# Reshaping a nanobody against a Paraburkholderia methyltransferase

The starting design is a nanobody modelled against a methyltransferase family protein from Paraburkholderia, lying across a helix, the neighboring strands and their loops. All structures and binding changes here come from computation, and no measurement has confirmed them.

Target sequence, possibly a single domain: MSTDKHWEKWGKTSPYYGVVSWPEFKEPELSTDAKQQFFEGGELYVSGMFNAIHRHLNPEFRADWAADFGCGVGRLIMPLSRRVKSAVGIDVSPSMLEEAARNVTREGIRNVEFVLSNDALTDLHGMFDLINSYIVFQHIPVERGMKLAEALLSHLSPGGIAVLHFTYDCNATRLTHTISWTRDHFAPAHWLANLARGRPMLEPTMQMNAYNVNRLLGLFRRCGIEKLHAEFTDHGAHGIQFFLLKAGAAQ

Starting nanobody: EVQLVESGGGTVQPGGSLRLSCEVSGTGFILLRVGWDRQAPGKQRELVATIYRNGLTAYADSVKGRFAISRDKDKNTVYLEMNNLKPEDTAVYYCDVRYLSDPKKRSPPSWGQGTQVTVSS

In silico complex, binder last:
């Protein structure tokens, strides 16, 4: 199943679970408390993102025009919209964008627009001071993801900041790597690895796309990134969040 | 520059219907989003309906199922069909527009003078 079809399926059936895979988000309709908890996590992320930008890249950074790539149901774009003059939510799933539109309208948010993603982002218009993407690229095949990252960075204004999250290794430990090799030659080892990790014995290996950091650094340099701050993340694999400052901040 | 003209307001009895129009005119712009806000006396402005460039629509819970927002692509005109009107819908209705007029610059908030809708018993 393609990545686009996968996310559209979640957008149609359980849009909140497709974004955050916790048991309380499996229901097609969430309780008020579950929705509040879900969106409070988005507030914490956006606040932390700006704090990291101010601490490590530019203490006077302000954004007027922001974009959120892989916006889903609007978890991050809604708190982002309260800090900027205009925000754009980008997603491949029409059903996710429908739910995001309902969420922003319910909250009286007027400064958000939505764009359906394609490989070239042809419907994305304008330049942005801030571009965010969190826990999205790991679900996109690397060749396609590299092109999408380049397209996003081409919309980044001089002096702008992109905050992009990737997975750089799908195997968390050397033991996990050894078990994966053994599984290819000895099926019982795969069964034992799942059991040791608390997974169903026959659960398929979840597909994740690891990005080569050297290739990412090369891409960032070609796109005019002059300064970088990076933080590790933990959400099932080796994650890294890059905070990227585009040249021209002196202007 | 972009100009907004709202029209179609008026007085109706409860259960009646009205259609509001928002004509957006000007040159060299891309229309990104159109919303309808309303403000009743002594109340805060409320966003009641939104239509986006990609055709998505969304509604406030207070009007869902009764109001329908649509766009005439050829004329840059946006309509709000209001059915089964209630006294609580009495307000001044504003067309709220976001547009892109420069490849690197989005508009500030823009809205018209408003049109009065009165639902009287």
């Amino acid at each position: 199943m393609s990545t686009d079809k996968h996310w559209e399926k979640w957008g149609k059936t359980s849009p909140y679970y497709g974004v955050v895979s916790w048991p309380e988000f499996k229901e097609p309709e969430l309780s008020t408390d579950a929705k509040q908890q879900f969106f409070e996590g988005g507030e914490l992320y956006v606040s932390g993102m700006f704090n990291a930008i101010h601490r490590h890249l530019n203490p006077e950074f302000r954004a007027d025009w922001a974009a959120d790539f892989g916006c889903g149901v609007g978890r991050l774009i809604m708190p982002l919209s309260r800090r900027v003059k205009s925000a754009v939510g980008i997603d491949v799933s029409p059903s996710m964008l429908e739910e995001a539109a309902r969420n922003v309208t319910r909250e009286g948010i007027r400064n958000v627009e939505f764009v359906l993603s394609n490989d070239a982002l042809t419907d994305l218009h304008g330049m942005f001071d801030l571009i965010n993407s969190y826990i999205v690229f790991q679900h996109i095949p690397v060749e396609r993801g590299m092109k999408l990252a380049e397209a996003l960075l081409s919309h980044l204004s001089p002096g702008g900041i992109a905050v992009l999250h990737f997975t750089y290794d799908c195997n968390a430990t050397r033991l996990t790597h050894t078990i994966s090799w053994t599984r290819d030659h000895f099926a019982p080892a795969h069964w034992l690895a799942n059991l040791a990790r608390g997974r169903p014995m026959l659960e398929p290996t979840m597909q994740m796309n690891a990005y080569n950091v050297n290739r990412l650094l090369g891409l960032f340099r070609r796109c005019g990134i002059e300064k970088l701050h990076a933080e590790f993340t933990d959400h099932g694999a080796h994650g890294i969040q890059f905070f990227l400052l585009k040249a021209g901040a002196a202007q | 520059e972009v100009q907004l003209v709202e029209s179609g307001g008026g007085t109706v009895q409860p259960g009646g219907s009205l259609r509001l129009s928002c004509e957006v005119s000007g040159t060299g712009f891309i229309l990104l989003r159109v919303g309808w806000d309303r403000q009743a006396p002594g109340k805060q402005r409320e966003l009641v309906a939104t239509i986006y460039r990609n055709g998505l629509t969304a509604y406030a819970d207070s009007v869902k199922g009764r109001f329908a927002i649509s766009r005439d692509k050829d004329k840059n005109t946006v309509y709000l069909e209001m059915n089964n009107l209630k006294p609580e819908d009495t307000a001044v209705y504003y067309c709220d527009v976001r547009y892109l007029s420069d490849p690197k610059k989005r508009s500030p908030p823009s809205w018209g003078q408003g049109t009065q809708v009165t639902v009287s018993s």

Numbering runs sequentially along each chain, with no antibody scheme applied. The binder's CDR2 covers the target helix from L97 to T105 and reaches strand residues E113 and F114. Framework residues D37 and D61 form salt bridges with the target's R110 and R106, respectively. CDR1 meets target R110 and E113, while CDR3 extends toward W65 and M127.

Each candidate is built on the working design, the best so far, and compared with it. Replacements always refer to the binder.

## Y52S

Y52, in CDR2, rests against the target's A101, E113 and F114. After Y52S, the modelled interface is plausibly far less stable.

The candidate finds no reliable pose. Serine keeps a hydroxyl but is probably too small to fill the space between helix and strand.

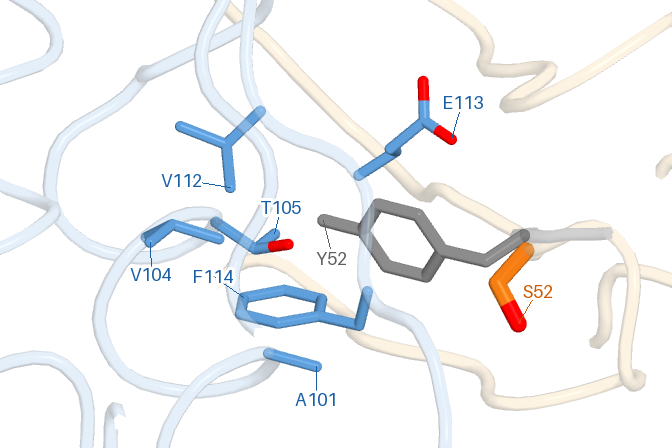
Y52S, laid onto the earlier design's pose near target A101, E113 and F114, with the old side chain gray, the new one orange and target residues blue. Throughout, dashed lines are the polar contacts of just the one model drawn; the discussion ignores those that don't recur across predictions.

## Y52F + A58N

Y52 is replaced again, along with A58, which sits against target helix residues A101 and T105. The predicted binding outlook is strongly negative.

Once more, no convincing pose emerges. Phenylalanine lacks only tyrosine's hydroxyl, and asparagine may crowd the helix, but either could be responsible. The starting design stays in place.

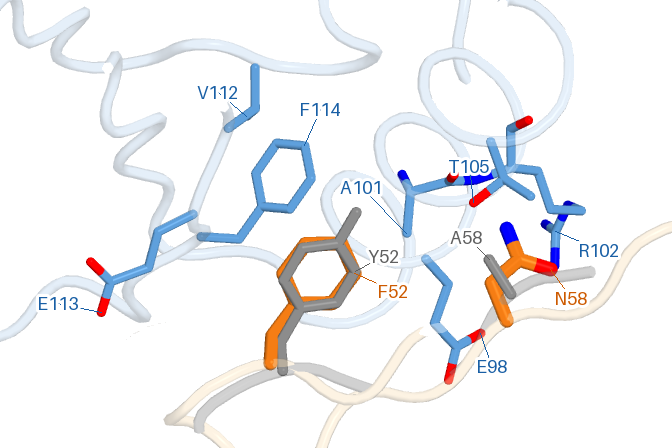
Y52F + A58N near target A101, T105, E113 and F114.

## L32K + Y52M + R98E

L32 in CDR1 touches the target's E113, Y52 spans helix and strand, and R98 in CDR3 leans on target N111. If these replacements are introduced, the predicted verdict is severe impairment.

The binder's K32 gains a salt bridge to E113, and its E98 a hydrogen bond to target S86. M52 keeps A101 and F114 but loses E113. Losing tyrosine is a reasonable suspect, given the earlier results, though it is not isolated here.

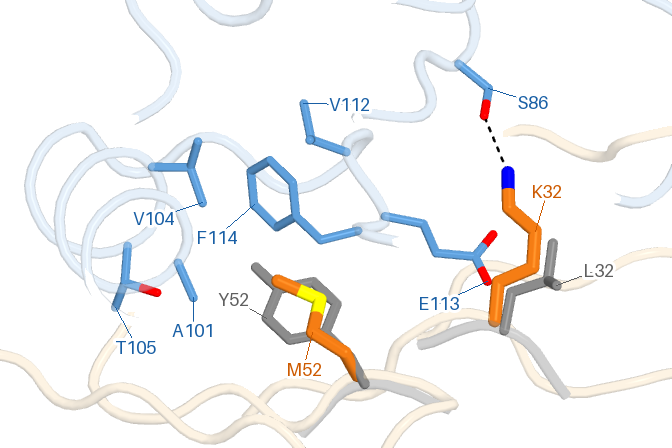
Y52M and L32K near target S86, A101, E113 and F114.

## R106P + P109L

The binder's R106, in CDR3, contacts target W65 and F128, forms a salt bridge with E113 and hydrogen-bonds to the H125 backbone. P109 has no lasting contact. The likely effect is that predicted binding gets stronger.

P106 settles against the target's W65 and S86, and L109 against R110. Binder L100 also reaches W65, while K104 loosens from M127. A stiffer loop and added nonpolar contact may outweigh the lost polar bonds, though neither replacement can take sole credit. Both enter the working design.

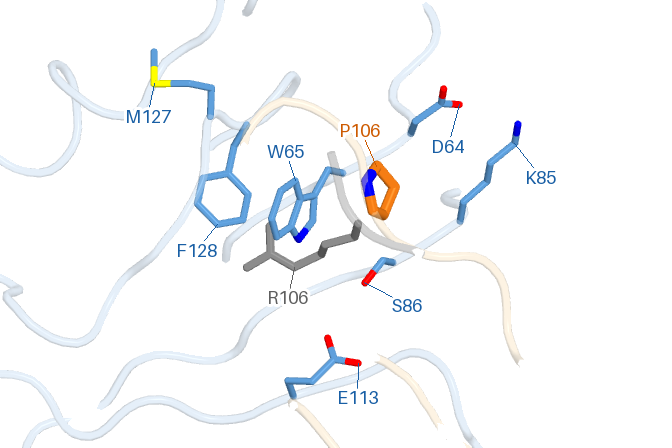
R106P near target W65, S86, E113 and F128.

## R33L + P103I

R33, in CDR1, lies along the target's R110, and P103 shares a backbone hydrogen bond with target M127. Judged against the working design, the pair confers greatly diminished predicted binding.

L33 only grazes R110 and V112, and I103 has no stable partner. Binder T50 also loses its hydrogen bond to target T105, and binder W111 its contact with R110. Shortening the arginine and removing proline's constraint could each unsettle the fit.

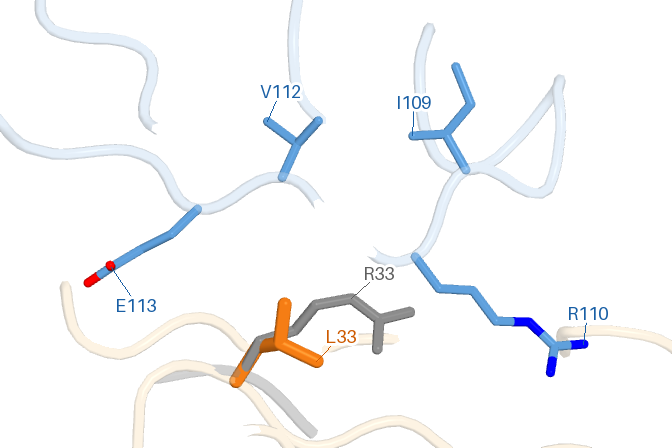
R33L near target I109, R110 and V112.

## L32R + K104N + S107G

L32 touches target E113. In CDR3, K104 skims target W65 and M127, and S107 makes no steady contact. With these replacements, the modelled interface is plausibly as stable as before.

R32 adds a salt bridge to E113, N104 remains at the fringe, and G107 stays clear. An exposed salt bridge may gain little over contact with water, or the other changes may offset it. None is carried forward.

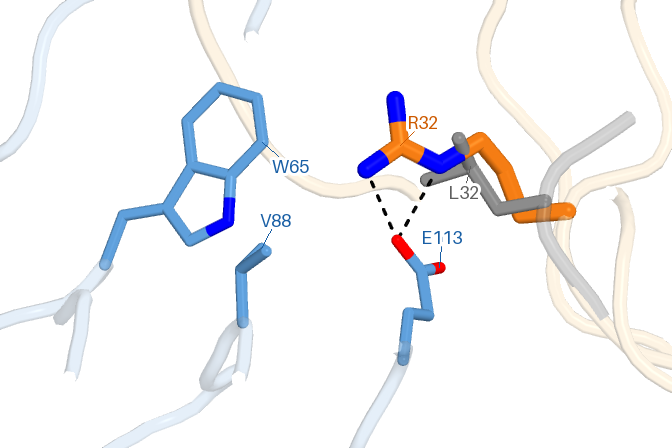
L32R near target W65, V88 and E113.

## S107G

Here S107, which has no lasting target partner, is replaced alone. The computed binding outlook is neutral.

Glycine makes no contact either. That suggests it was not masking a benefit in the previous candidate, and the working design keeps serine.

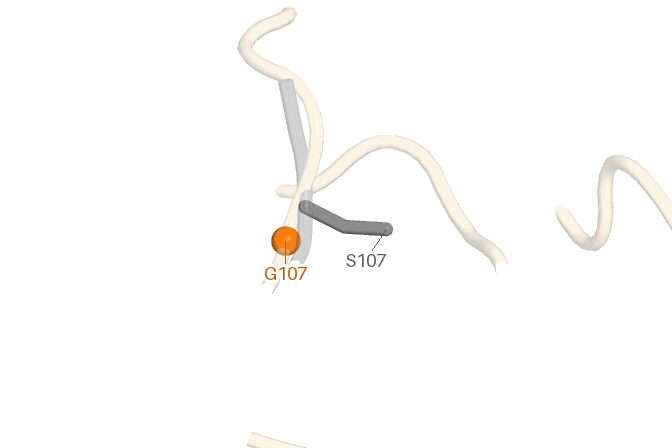
S107G, with no target residue close enough to be drawn.

## R98V + L100N + P106E

In the working design, R98 touches target N111 and hydrogen-bonds to the K85 backbone. L100 rests on target W65 and H125, and P106 on W65 and S86. If all three replacements are made, the expected verdict is a large impairment.

V98 merely brushes the target's R110, N100 loses its partners, and E106 contacts K85 instead. Stripping two nonpolar contacts from the W65 ring is a plausible cause, although the short valine may contribute.

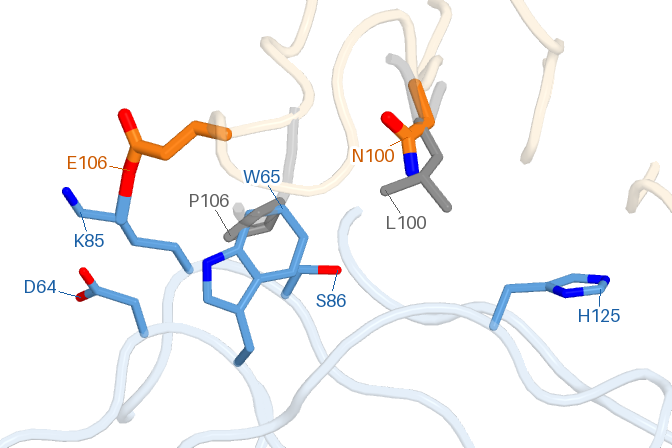
P106E and L100N near target W65, K85, S86 and H125.

## L56P

L56, in CDR2, covers the target's L97 and E98. The likely effect of L56P is that predicted binding gets neither stronger nor weaker.

Proline keeps only E98, while binder A58 picks up target R102. Hydrogen bonds from binder R53 to H125 and from binder R98 to K85 disappear. This edge of the interface seems tolerant, and leucine stays.

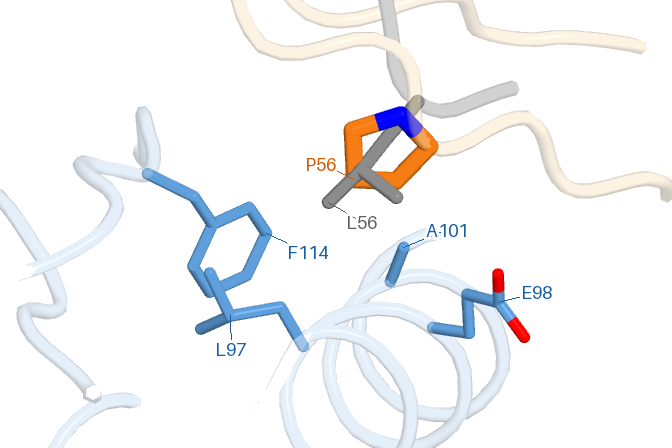
L56P near target L97 and E98.

## L32R + L56I + L100R

L32 meets target E113, L56 meets L97 and E98, and L100 meets W65 and H125. Relative to the working design, this set confers improved predicted binding.

R32 forms its salt bridge, I56 keeps both helix contacts, and R100 touches its partners only lightly. Binder A58 gains target R102, while binder R53 loses its bond to H125. Since L32R also appeared in a neutral candidate, the contacts do not clearly explain the gain. All three replacements are carried forward.

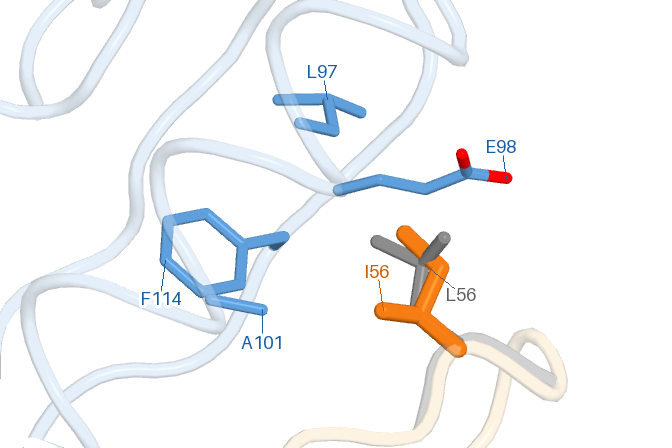
L56I near target L97, E98 and A101.

## R98L

The binder's R98 still touches target N111 and bonds to the K85 backbone. After R98L, the modelled interface is plausibly more stable.

Leucine gives up that bond but fits against both N111 and V112. Binder R32 gains a hydrogen bond to target S86, and P103 regains its backbone bond to M127. An uncharged side chain may suit a spot flanked by target K85 and R110. Valine, tried earlier with other replacements, lacked this reach, so size probably matters too. R98L joins the working design.

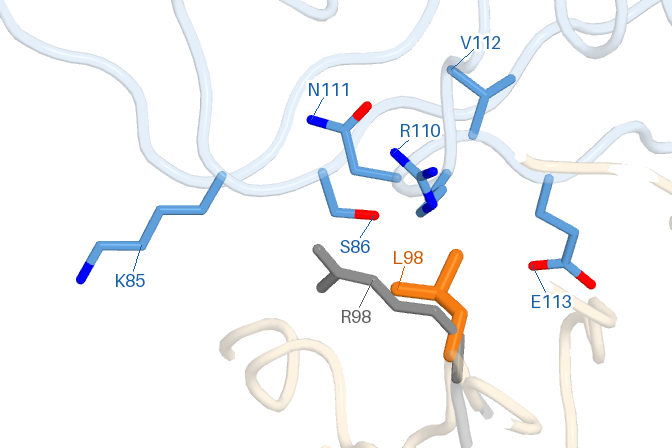
R98L near target K85, R110, N111 and V112.

## R53D + D102S

R53, in CDR2, now only brushes target E113 and H125, while D102, in CDR3, skims W65. The predicted binding outlook for the pair is neutral.

D53 loses contact and S102 stays marginal. Binder D96 reaches target R110, but binder R32 and N54 lose their hydrogen bonds to S86 and the F114 backbone. Both replaced positions appear peripheral, and neither change is kept.

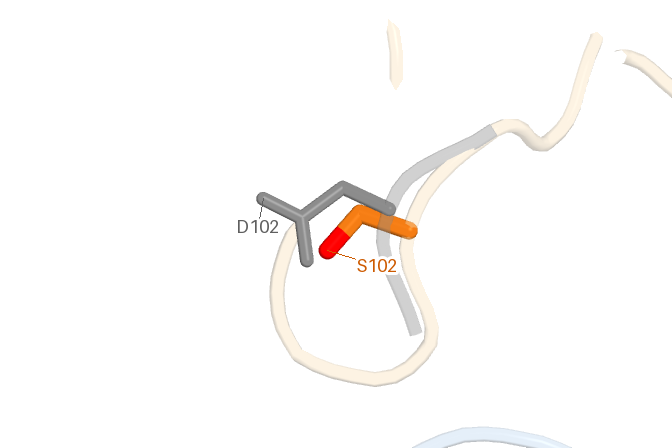
D102S, with no target residue close enough to be drawn.

## K105H

K105, in CDR3, makes glancing contact with the target's W65. If K105H is introduced, the computed verdict is essentially no change.

Histidine is equally marginal, probably too far out for its ring to stack usefully on the tryptophan. Lysine stays.

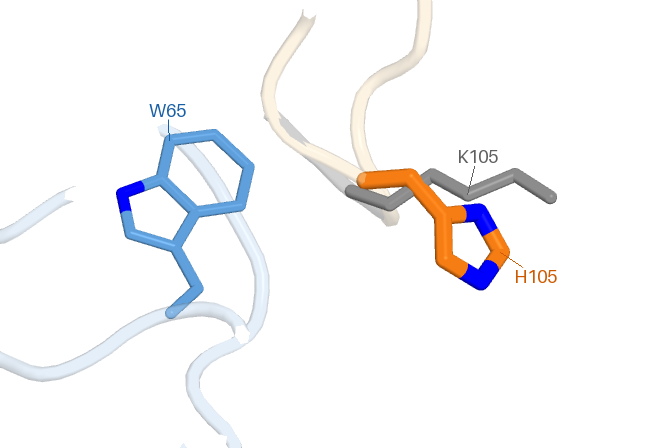
K105H beside target W65.

## R33Q

In the working design, R33 lies along the target's R110 and hydrogen-bonds to its backbone. The likely effect of R33Q is that predicted binding gets weaker.

Glutamine only grazes target I109, R110 and V112. Binder S107 gains bonds to S86 and E113, but R32 and N54 lose hydrogen bonds, and A58 leaves target R102. As with leucine earlier, a shorter side chain apparently cannot reproduce arginine's hold, so R33 remains.

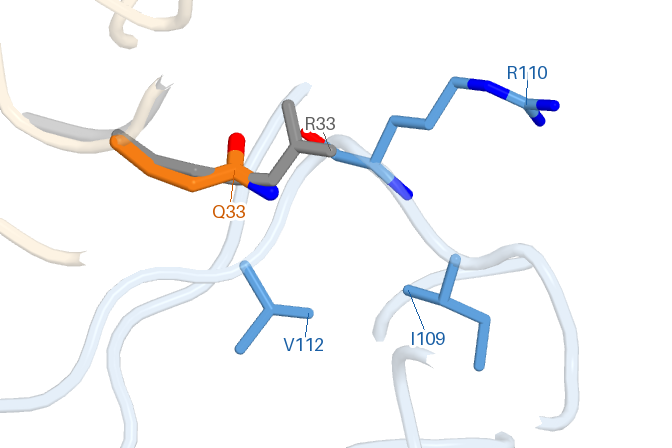
R33Q near target I109, R110 and V112.

## R53L + A58V + R100F

R53 brushes target E113 and H125, A58 sits against A101, R102 and T105, and R100 now rests on W65 and H125. Measured against the working design in the model, these replacements confer diminished predicted binding.

L53 loses contact, V58 keeps alanine's partners, and F100 adds target G126. However, binder D61 loses its salt bridge to target R106, and the R32 and N54 hydrogen bonds break. Extra bulk at position 58 may displace the helix, which would also fit the A58N candidate, but neither case isolates it. The set is dropped.

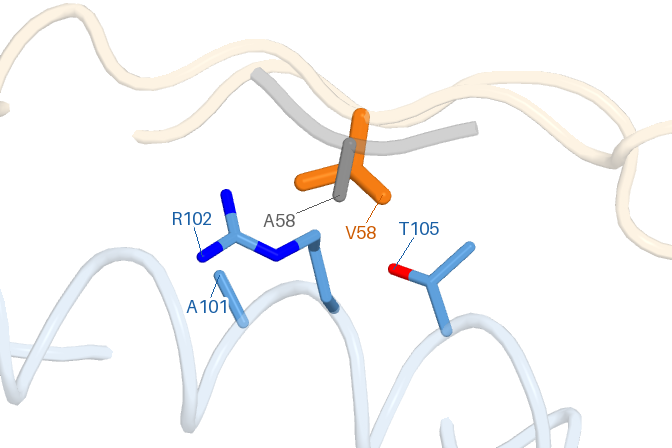
A58V against target A101, R102 and T105.

## K104L

K104 lightly touches the target's W65 and M127. After K104L, the modelled interface is plausibly about as stable as before.

Leucine sits more firmly on M127, a natural nonpolar pairing, but one probably too exposed to add much. The working design is unchanged.

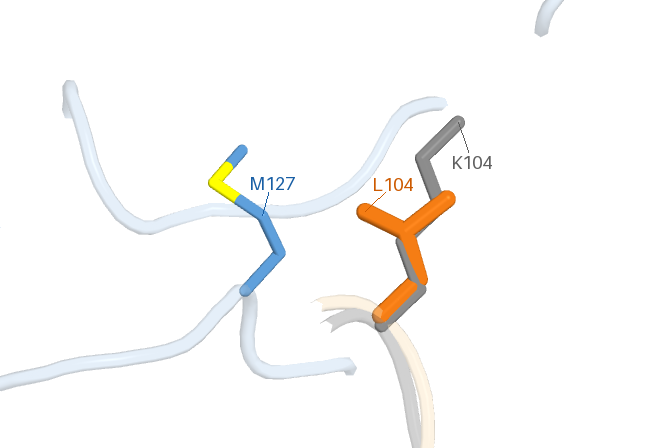
K104L beside target M127.

## The final design

The best design overall carries L32R + L56I + R98L + L100R + R106P + P109L. Its predicted binding is far better than the starting design's, and its interface is modelled with confidence.

Final nanobody: EVQLVESGGGTVQPGGSLRLSCEVSGTGFILRRVGWDRQAPGKQRELVATIYRNGITAYADSVKGRFAISRDKDKNTVYLEMNNLKPEDTAVYYCDVLYRSDPKKPSPLSWGQGTQVTVSS

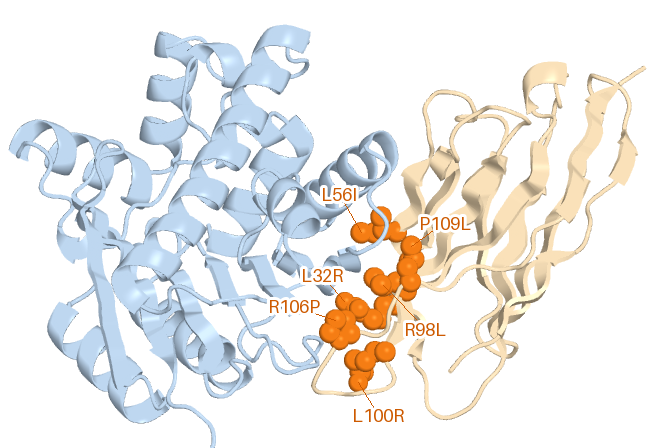
The final complex, with the target pale blue, the binder pale orange and side chains that differ from the start as orange spheres.

## What this target wants from a binder

The predictions favor tyrosine at binder position 52, between target A101 and F114, and arginine at 33, holding the target's R110 loop. They favor leucine at 98, against target N111 and V112. Binder D37 and D61 supply acidic partners for target R110 and R106, while T50, N54 and P103 provide hydrogen bonds, although these are not tested individually.

Other preferences come from combined replacements and are less certain. The favored set places binder P106 and R100 against target W65, L109 against R110, R32 beside E113, and I56 and a small A58 on the helix. Binder positions 53, 102, 104, 105 and 107 appear to offer little with the residues tried.

The predictions argue against shrinking Y52 or R33 and, more tentatively, against enlarging A58 or putting short polar side chains at 100 and 106. A new salt bridge or nonpolar contact does not guarantee a predicted gain, so each replacement needs checking against the interface as a whole.